Q: The target is a heavy-metal-associated domain-containing protein from Candidatus Faeciplasma.

Target sequence: MLFSPGKTETLCVEGMKCAHCKKSVENAAVGVKGVKKAEAELSGGVLTLTIDKDAPEAVLDEVVAAVNACGFKAHR

Starting nanobody, numbered sequentially along the chain: DVQLVESGGGLVQPGGSLRLSCAASESIAGVLFLAWYRQGPGEQRELVAVINSDGMTYYADSVKGRFTISRDNAKNMVYLLMSNLRPEDTAVYYCNRLSAGPWGQGTQVTVSS

Modelled complex:
């Protein structure tokens, strides 16, 4: 069985002010089923996600909710 | 893996309150995110509230200030306290992890005068 590399999506995240914020956002995102990897950029407020190719579209909304549940302001 | 069973729904008047319960088949203490969803008549299922393992919460704008999600890890329970209910809150409510499924049977909430 071959692993798919996944697909890349991006979200905007406000409120990331330091390295701890970056880590918190990344940890929240990977806590959502279907997210393989998450990378947050402090300077641009961008969260880049690698998600399973077969993951439902709802995964992005769930990542927004997860990041916001940690005290940030994520949106598409 | 964790089975979640919703209960506590019913018929309530506008402005009323109701508390939904969600019983987990296994410990939820290590579960990073637990959530309530709802699906109204003819609508897609929507995320309503999320609680993380530290007790921090997120709410959809439509319910913010009116609904409160909580978790009791000792009892393996998740709750949704709904206040100031409106007819548009009428839906089947589901408890789940942050995922697209599988879904339980849900619990019906009907807000009508």
């Amino acid at each position: 069985m071959l692993f798919s590399p996944g697909k890349t999506e991006t979200l905007c995240v406000e409120g990331m002010k330091c390295a701890h914020c970056k880590k918190s956002v990344e940890n929240a995102a990977v806590g959502v089923k279907g997210v393989k990897k998450a990378e947050a950029e402090l300077s641009g407020g961008v969260l880049t996600l690698t998600i399973d190719k077969d993951a439902p579209e709802a995964v992005l909304d769930e990542v927004v909710a997860a990041v916001n549940a940690c005290g940030f302001k994520a949106h598409r | 893996d964790v089975q979640l069973v919703e209960s506590g729904g019913g018929l309530v008047q506008p402005g009323g309150s109701l508390r939904l319960s969600c019983a987990a088949s296994e410990s939820i203490a290590g579960v990073l995110f637990l959530a309530w969803y709802r699906q109204g008549p003819g609508e897609q299922r929507e995320l309503v509230a999320v609680i993380n393992s530290d007790g921090m919460t997120y709410y959809a704008d439509s319910v913010k200030g009116r609904f409160t999600i909580s978790r009791d890890n000792a009892k393996n329970m998740v709750y949704l306290l709904m206040s100031n209910l409106r007819p548009e809150d009428t839906a089947v409510y589901y408890c789940n992890r942050l995922s697209a499924g599988p879904w339980g049977q849900g619990t019906q909430v009907t807000v009508s005068s």

A: Every structure and every effect on binding here is a computer model's assessment of the interface, not a measurement.

Q: What does F33S, in the binder's CDR1 loop, do?

A: It is predicted to weaken binding. Serine replaces a large aromatic ring with a small polar group. Neither the starting nanobody nor this variant is placed reliably on the target, so no particular contact can be blamed. The starting sequence remains the working design.

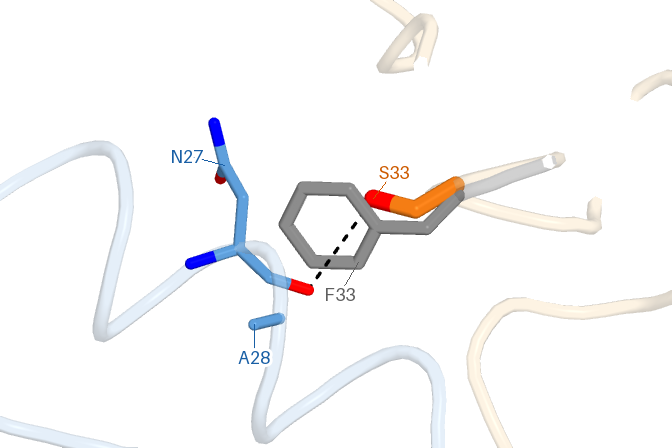
F33S near target Asn27 and Ala28, with the old binder laid onto the new pose, the old side chain gray, the new one orange and target residues blue. The close-ups each come from a single predicted structure, whose polar contacts are dashed; the text counts only contacts that most of the models share.

Q: What about L98Y, in CDR3?

A: Predicted affinity falls, so the binder keeps Leu98. Tyrosine is bulkier, flatter and more polar than leucine, but with the docking uncertain there is no telling which difference matters.

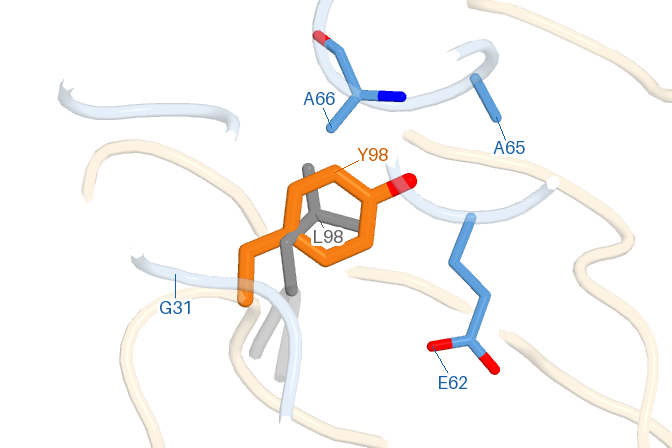
L98Y with target Gly31, Glu62, Ala65 and Ala66, the old binder superimposed on the new pose.

Q: How does N52I fare in CDR2?

A: It underperforms in silico and is dropped. A polar amide gives way to a branched hydrocarbon, and the added hydrophobic surface brings no well-defined binding mode.

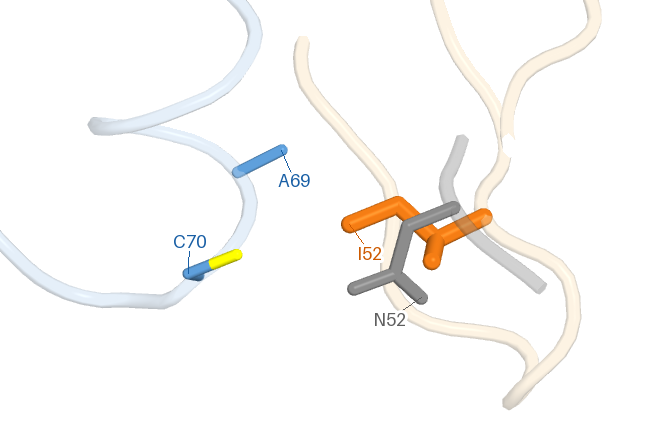
N52I shown with target Ala69 and Cys70.

Q: And F33Y, back in CDR1?

A: This is predicted to weaken binding too. The ring stays and gains only a hydroxyl, yet even that conservative mutation is disfavored. The modelled complex is too uncertain to say why.

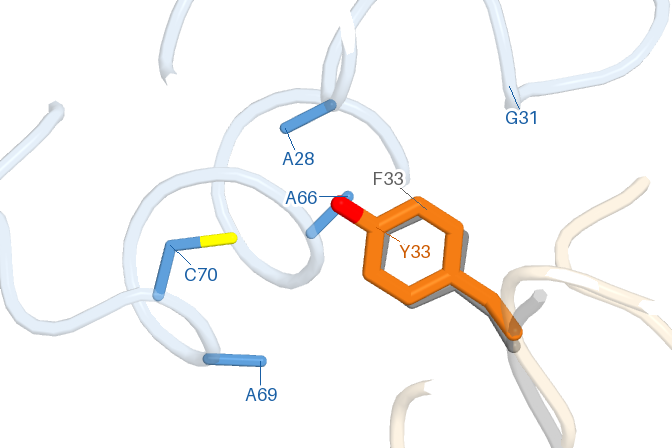
F33Y alongside target Ala28, Gly31, Ala66, Ala69 and Cys70.

Q: What happens with S99A, in CDR3?

A: Predicted affinity is about unchanged. Removing the serine hydroxyl leaves the binder's placement as unsettled as before, and the working design stays as it is.

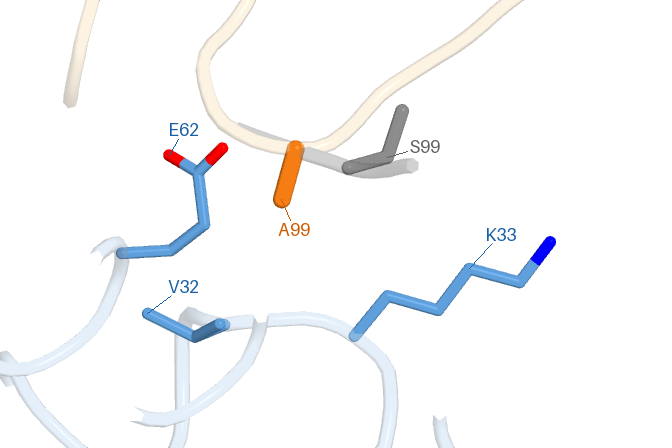
S99A with target Val32, Lys33 and Glu62.

Q: What if S99A is paired with its neighbor, A100S?

A: The pair performs about level with the working design in silico and is not adopted. In effect, a hydroxyl moves one step along CDR3, with no dependable contacts in either arrangement.

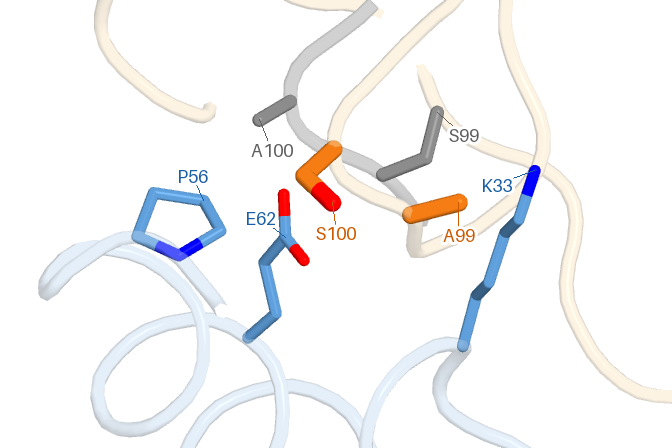
S99A and A100S with target Lys33, Pro56 and Glu62.

Q: How about N52R with Y58F, both in CDR2?

A: Together they lower predicted affinity. One introduces a long, positively charged side chain, and the other strips a ring of its hydroxyl. Neither is tested alone, so the loss cannot be divided between them, and both are set aside.

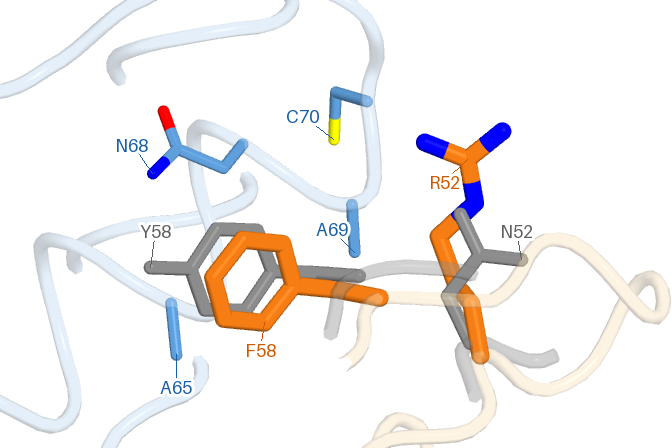
N52R and Y58F with target Ala65, Asn68, Ala69 and Cys70.

Q: What does N52Y do?

A: It underperforms the working design in silico. Tyrosine can form hydrogen bonds, as asparagine can, but needs much more room. Every replacement of binder Asn52 so far has fared poorly, though there is no trustworthy geometry to explain the pattern.

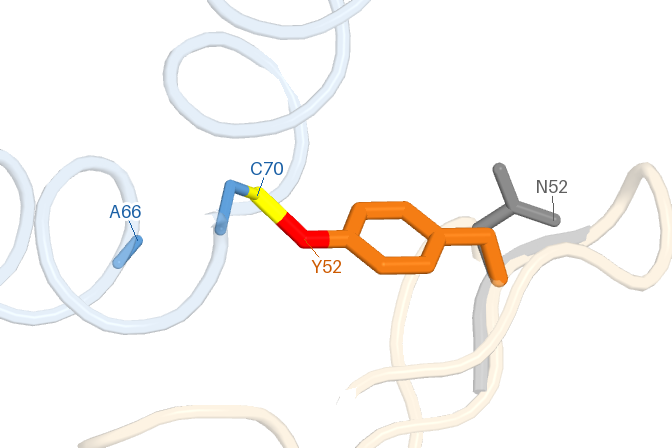
N52Y near target Ala66 and Cys70, with the old binder overlaid on the new pose.

Q: And F33S combined with N52T?

A: Predicted affinity falls again. This variant puts small hydroxyl-bearing side chains in both CDR1 and CDR2, and its position on the target stays unresolved. F33S is already unfavorable alone, and adding N52T does not rescue it.

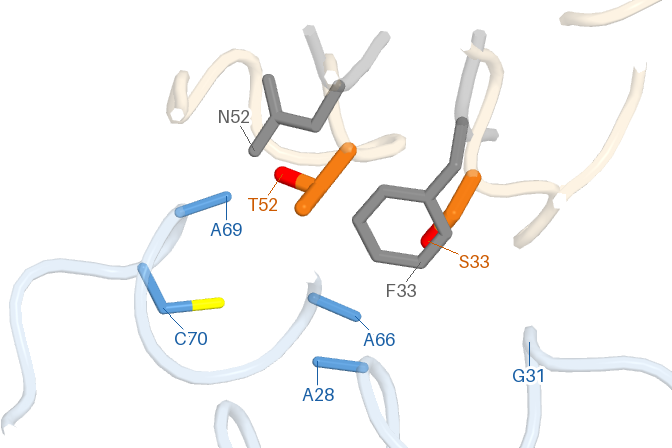
F33S and N52T with target Ala28, Gly31, Ala66, Ala69 and Cys70.

Q: What comes of V50W, in CDR2?

A: It is predicted to weaken binding. Compact valine becomes the largest aromatic side chain. Crowding is conceivable, but the structures are too doubtful to establish it.

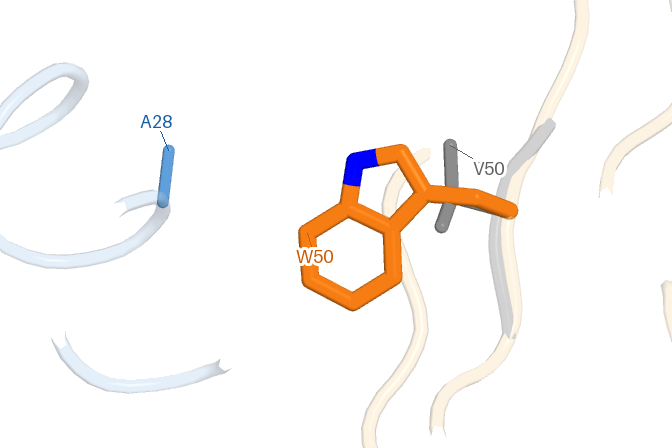
V50W with target Ala28, the old binder laid onto the new pose.

Q: And V50T, at the same position?

A: That also underperforms in silico. Threonine has nearly the shape of valine, with a hydroxyl in place of a methyl, so size cannot explain both results. A tentative inference is that binder position 50 prefers something both compact and nonpolar. The working design is still the starting sequence.

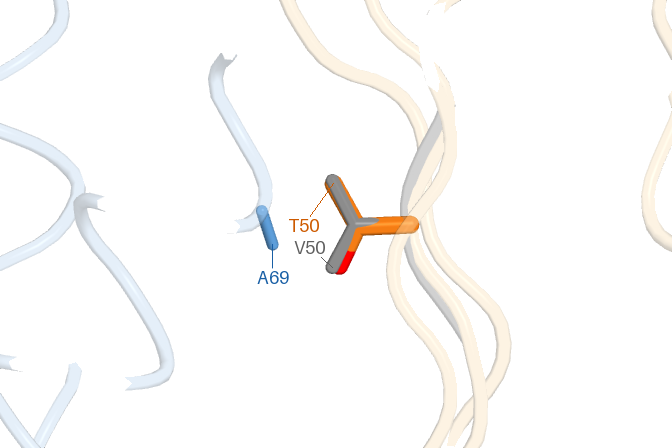
V50T with target Ala69, the old binder superimposed on the new pose.

Q: What about F33H in CDR1 with A100S in CDR3?

A: Predicted binding holds about steady, and neither mutation is kept. Histidine preserves a flat ring, smaller and more polar than that of phenylalanine. It may be tolerated, or the serine may offset a cost; the uncertain docking leaves both possibilities open.

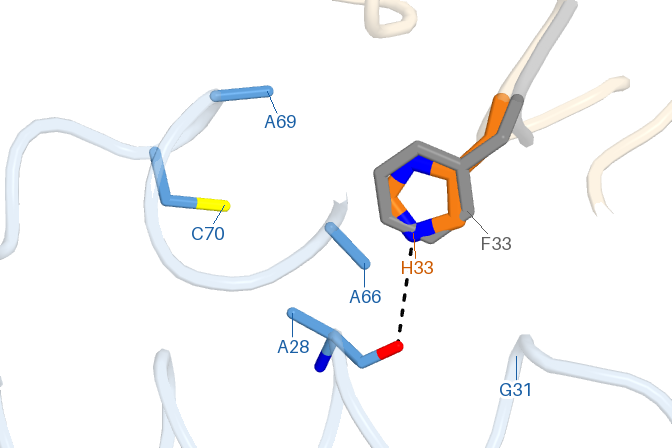
F33H shown with target Ala28, Gly31, Ala66, Ala69 and Cys70.

Q: How does F33L compare?

A: Predicted affinity falls. Leucine keeps the hydrophobic character but loses the ring, suggesting that greasiness alone is not enough here. Serine, tyrosine and leucine each do worse than binder Phe33, although no reliable contacts show why.

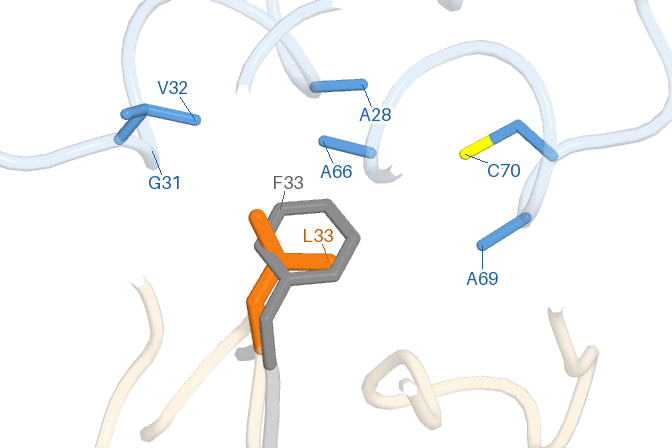
F33L with target Ala28, Gly31, Val32, Ala66, Ala69 and Cys70.

Q: What about L32K in CDR1 with Y58W in CDR2?

A: This variant outperforms the working design in silico and takes its place. Where the earlier placement was uncertain, there is now a credible interface to read. Binder Lys32 forms a hydrogen bond to the backbone of target Asn27, and binder Trp58 rests against target Ala65, Asn68 and Ala69.

Both make chemical sense. Lysine's amino group can donate a hydrogen bond to a backbone carbonyl, which leucine's side chain cannot do. Alanines leave a shallow nonpolar patch on a helix, and tryptophan's broad indole can probably cover more of it than tyrosine can. Since the mutations arrive together, the gain belongs to the pair.

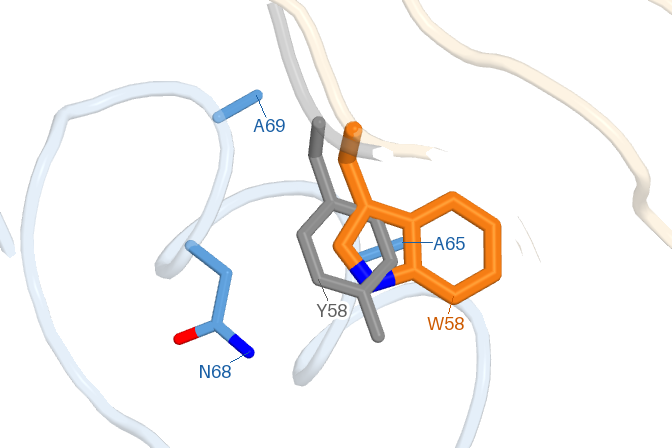
Y58W with target Ala65, Asn68 and Ala69.

Q: On that background, what does A100W do in CDR3?

A: Predicted affinity rises sharply, and the mutation joins the working design. Binder Ala100 only grazes target Pro56, whereas Trp100 lies against that loop proline and against Ala58 and Glu62 in the adjoining target helix.

The likely reason is that the indole covers surface a methyl group cannot reach. Proline rings pair well with aromatic faces, and alanine and the carbon stem of glutamate offer further nonpolar area.

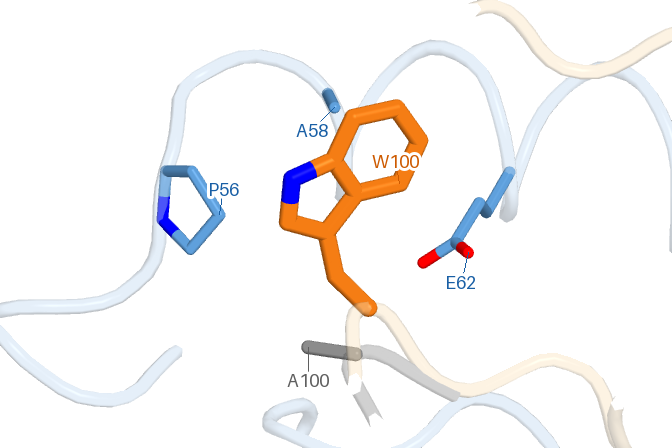
A100W with target Pro56, Ala58 and Glu62.

Q: What happens with T57A, in CDR2?

A: It is predicted to strengthen binding and is carried forward as well. The contacts at this position do not explain the gain, since threonine and alanine both merely brush target Ala69. Removing a branched side chain might help the loop settle between binder Met56 and Trp58, but that is conjecture.

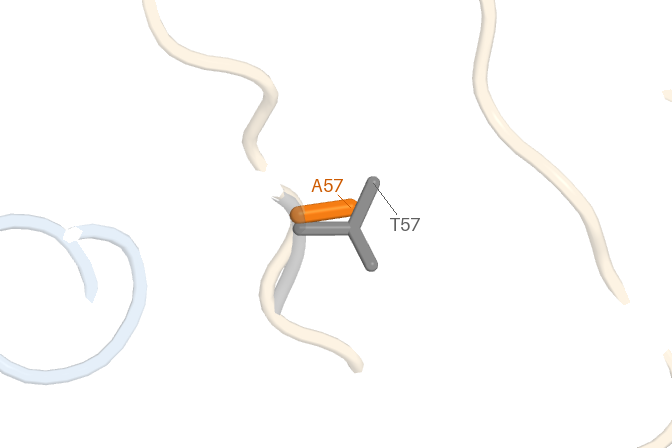
T57A, with no target residue close enough to be drawn.

Q: And S99H, in CDR3?

A: Predicted affinity falls steeply, so the working design keeps its serine. Binder Ser99 sits against target Lys33 and uses its backbone to form a hydrogen bond with target Glu62. His99 still meets Lys33, but that bond disappears. The effect spreads next door, where binder Trp100 loses both its own backbone hydrogen bond to Glu62 and its packing against that residue.

The larger ring plausibly shifts this stretch of CDR3 away from the glutamate. That would fit the neutral result for the small alanine in S99A, although that comparison comes from the uncertainly docked starting design. A side-chain mutation can thus cost bonds made by the backbone.

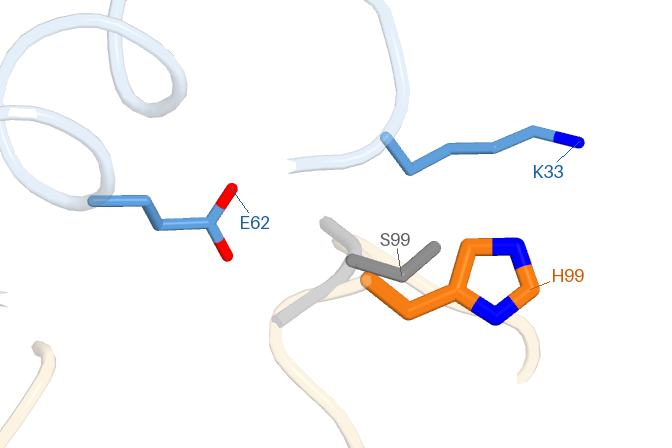
S99H with target Lys33 and Glu62.

Q: Which design comes out best overall?

A: The one carrying L32K, T57A, Y58W and A100W. It far outperforms the starting nanobody in silico, and its interface is predicted with confidence.

Its sequence is: DVQLVESGGGLVQPGGSLRLSCAASESIAGVKFLAWYRQGPGEQRELVAVINSDGMAWYADSVKGRFTISRDNAKNMVYLLMSNLRPEDTAVYYCNRLSWGPWGQGTQVTVSS

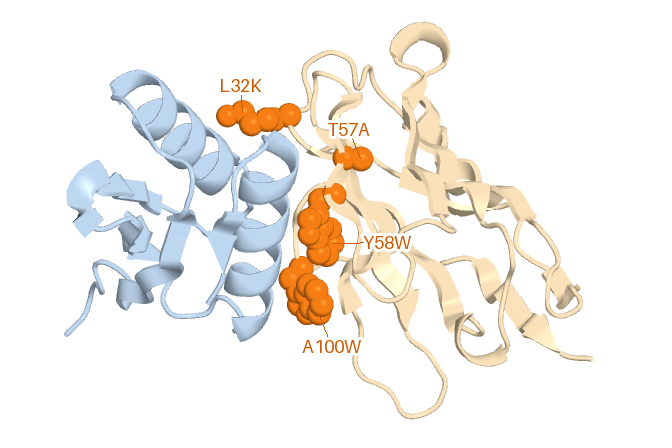
The whole final complex, with the target pale blue, the binder pale orange and side chains that differ from the start shown as orange spheres.

Q: What does this target want from a binder?

A: The predictions favor broad nonpolar side chains laid over a helical surface rich in small residues. Tryptophan at binder position 100, covering target Pro56, Ala58 and Glu62, has the clearest individual support. Binder Trp58 covers target Ala65, Asn68 and Ala69, and is favored jointly with Lys32, which reaches the backbone of target Asn27.

Several original residues also carry the modelled interface. Binder Phe33 lies across target Ala28, Gly31, Ala66 and Cys70, a largely nonpolar patch that may suit a plain aromatic ring. Binder Met56 meets target Ala69 and Cys70. Binder Leu98 nestles against target Val32, Glu62 and Ala66, and its backbone forms a hydrogen bond with that of target Lys33.

The polar anchor appears to be target Glu62. It forms hydrogen bonds with the binder's framework Tyr37 and the backbone of Ser99 and Trp100, while framework Leu47 packs beside it. The predictions favor keeping binder position 99 small to preserve this arrangement, and they prefer alanine to threonine at position 57 for reasons that remain unclear.

They argue strongly against histidine at binder position 99. More tentatively, because those comparisons lack a reliable structure, they also discourage tyrosine at position 98 and favor leaving the binder's Phe33, Val50 and Asn52 as they are.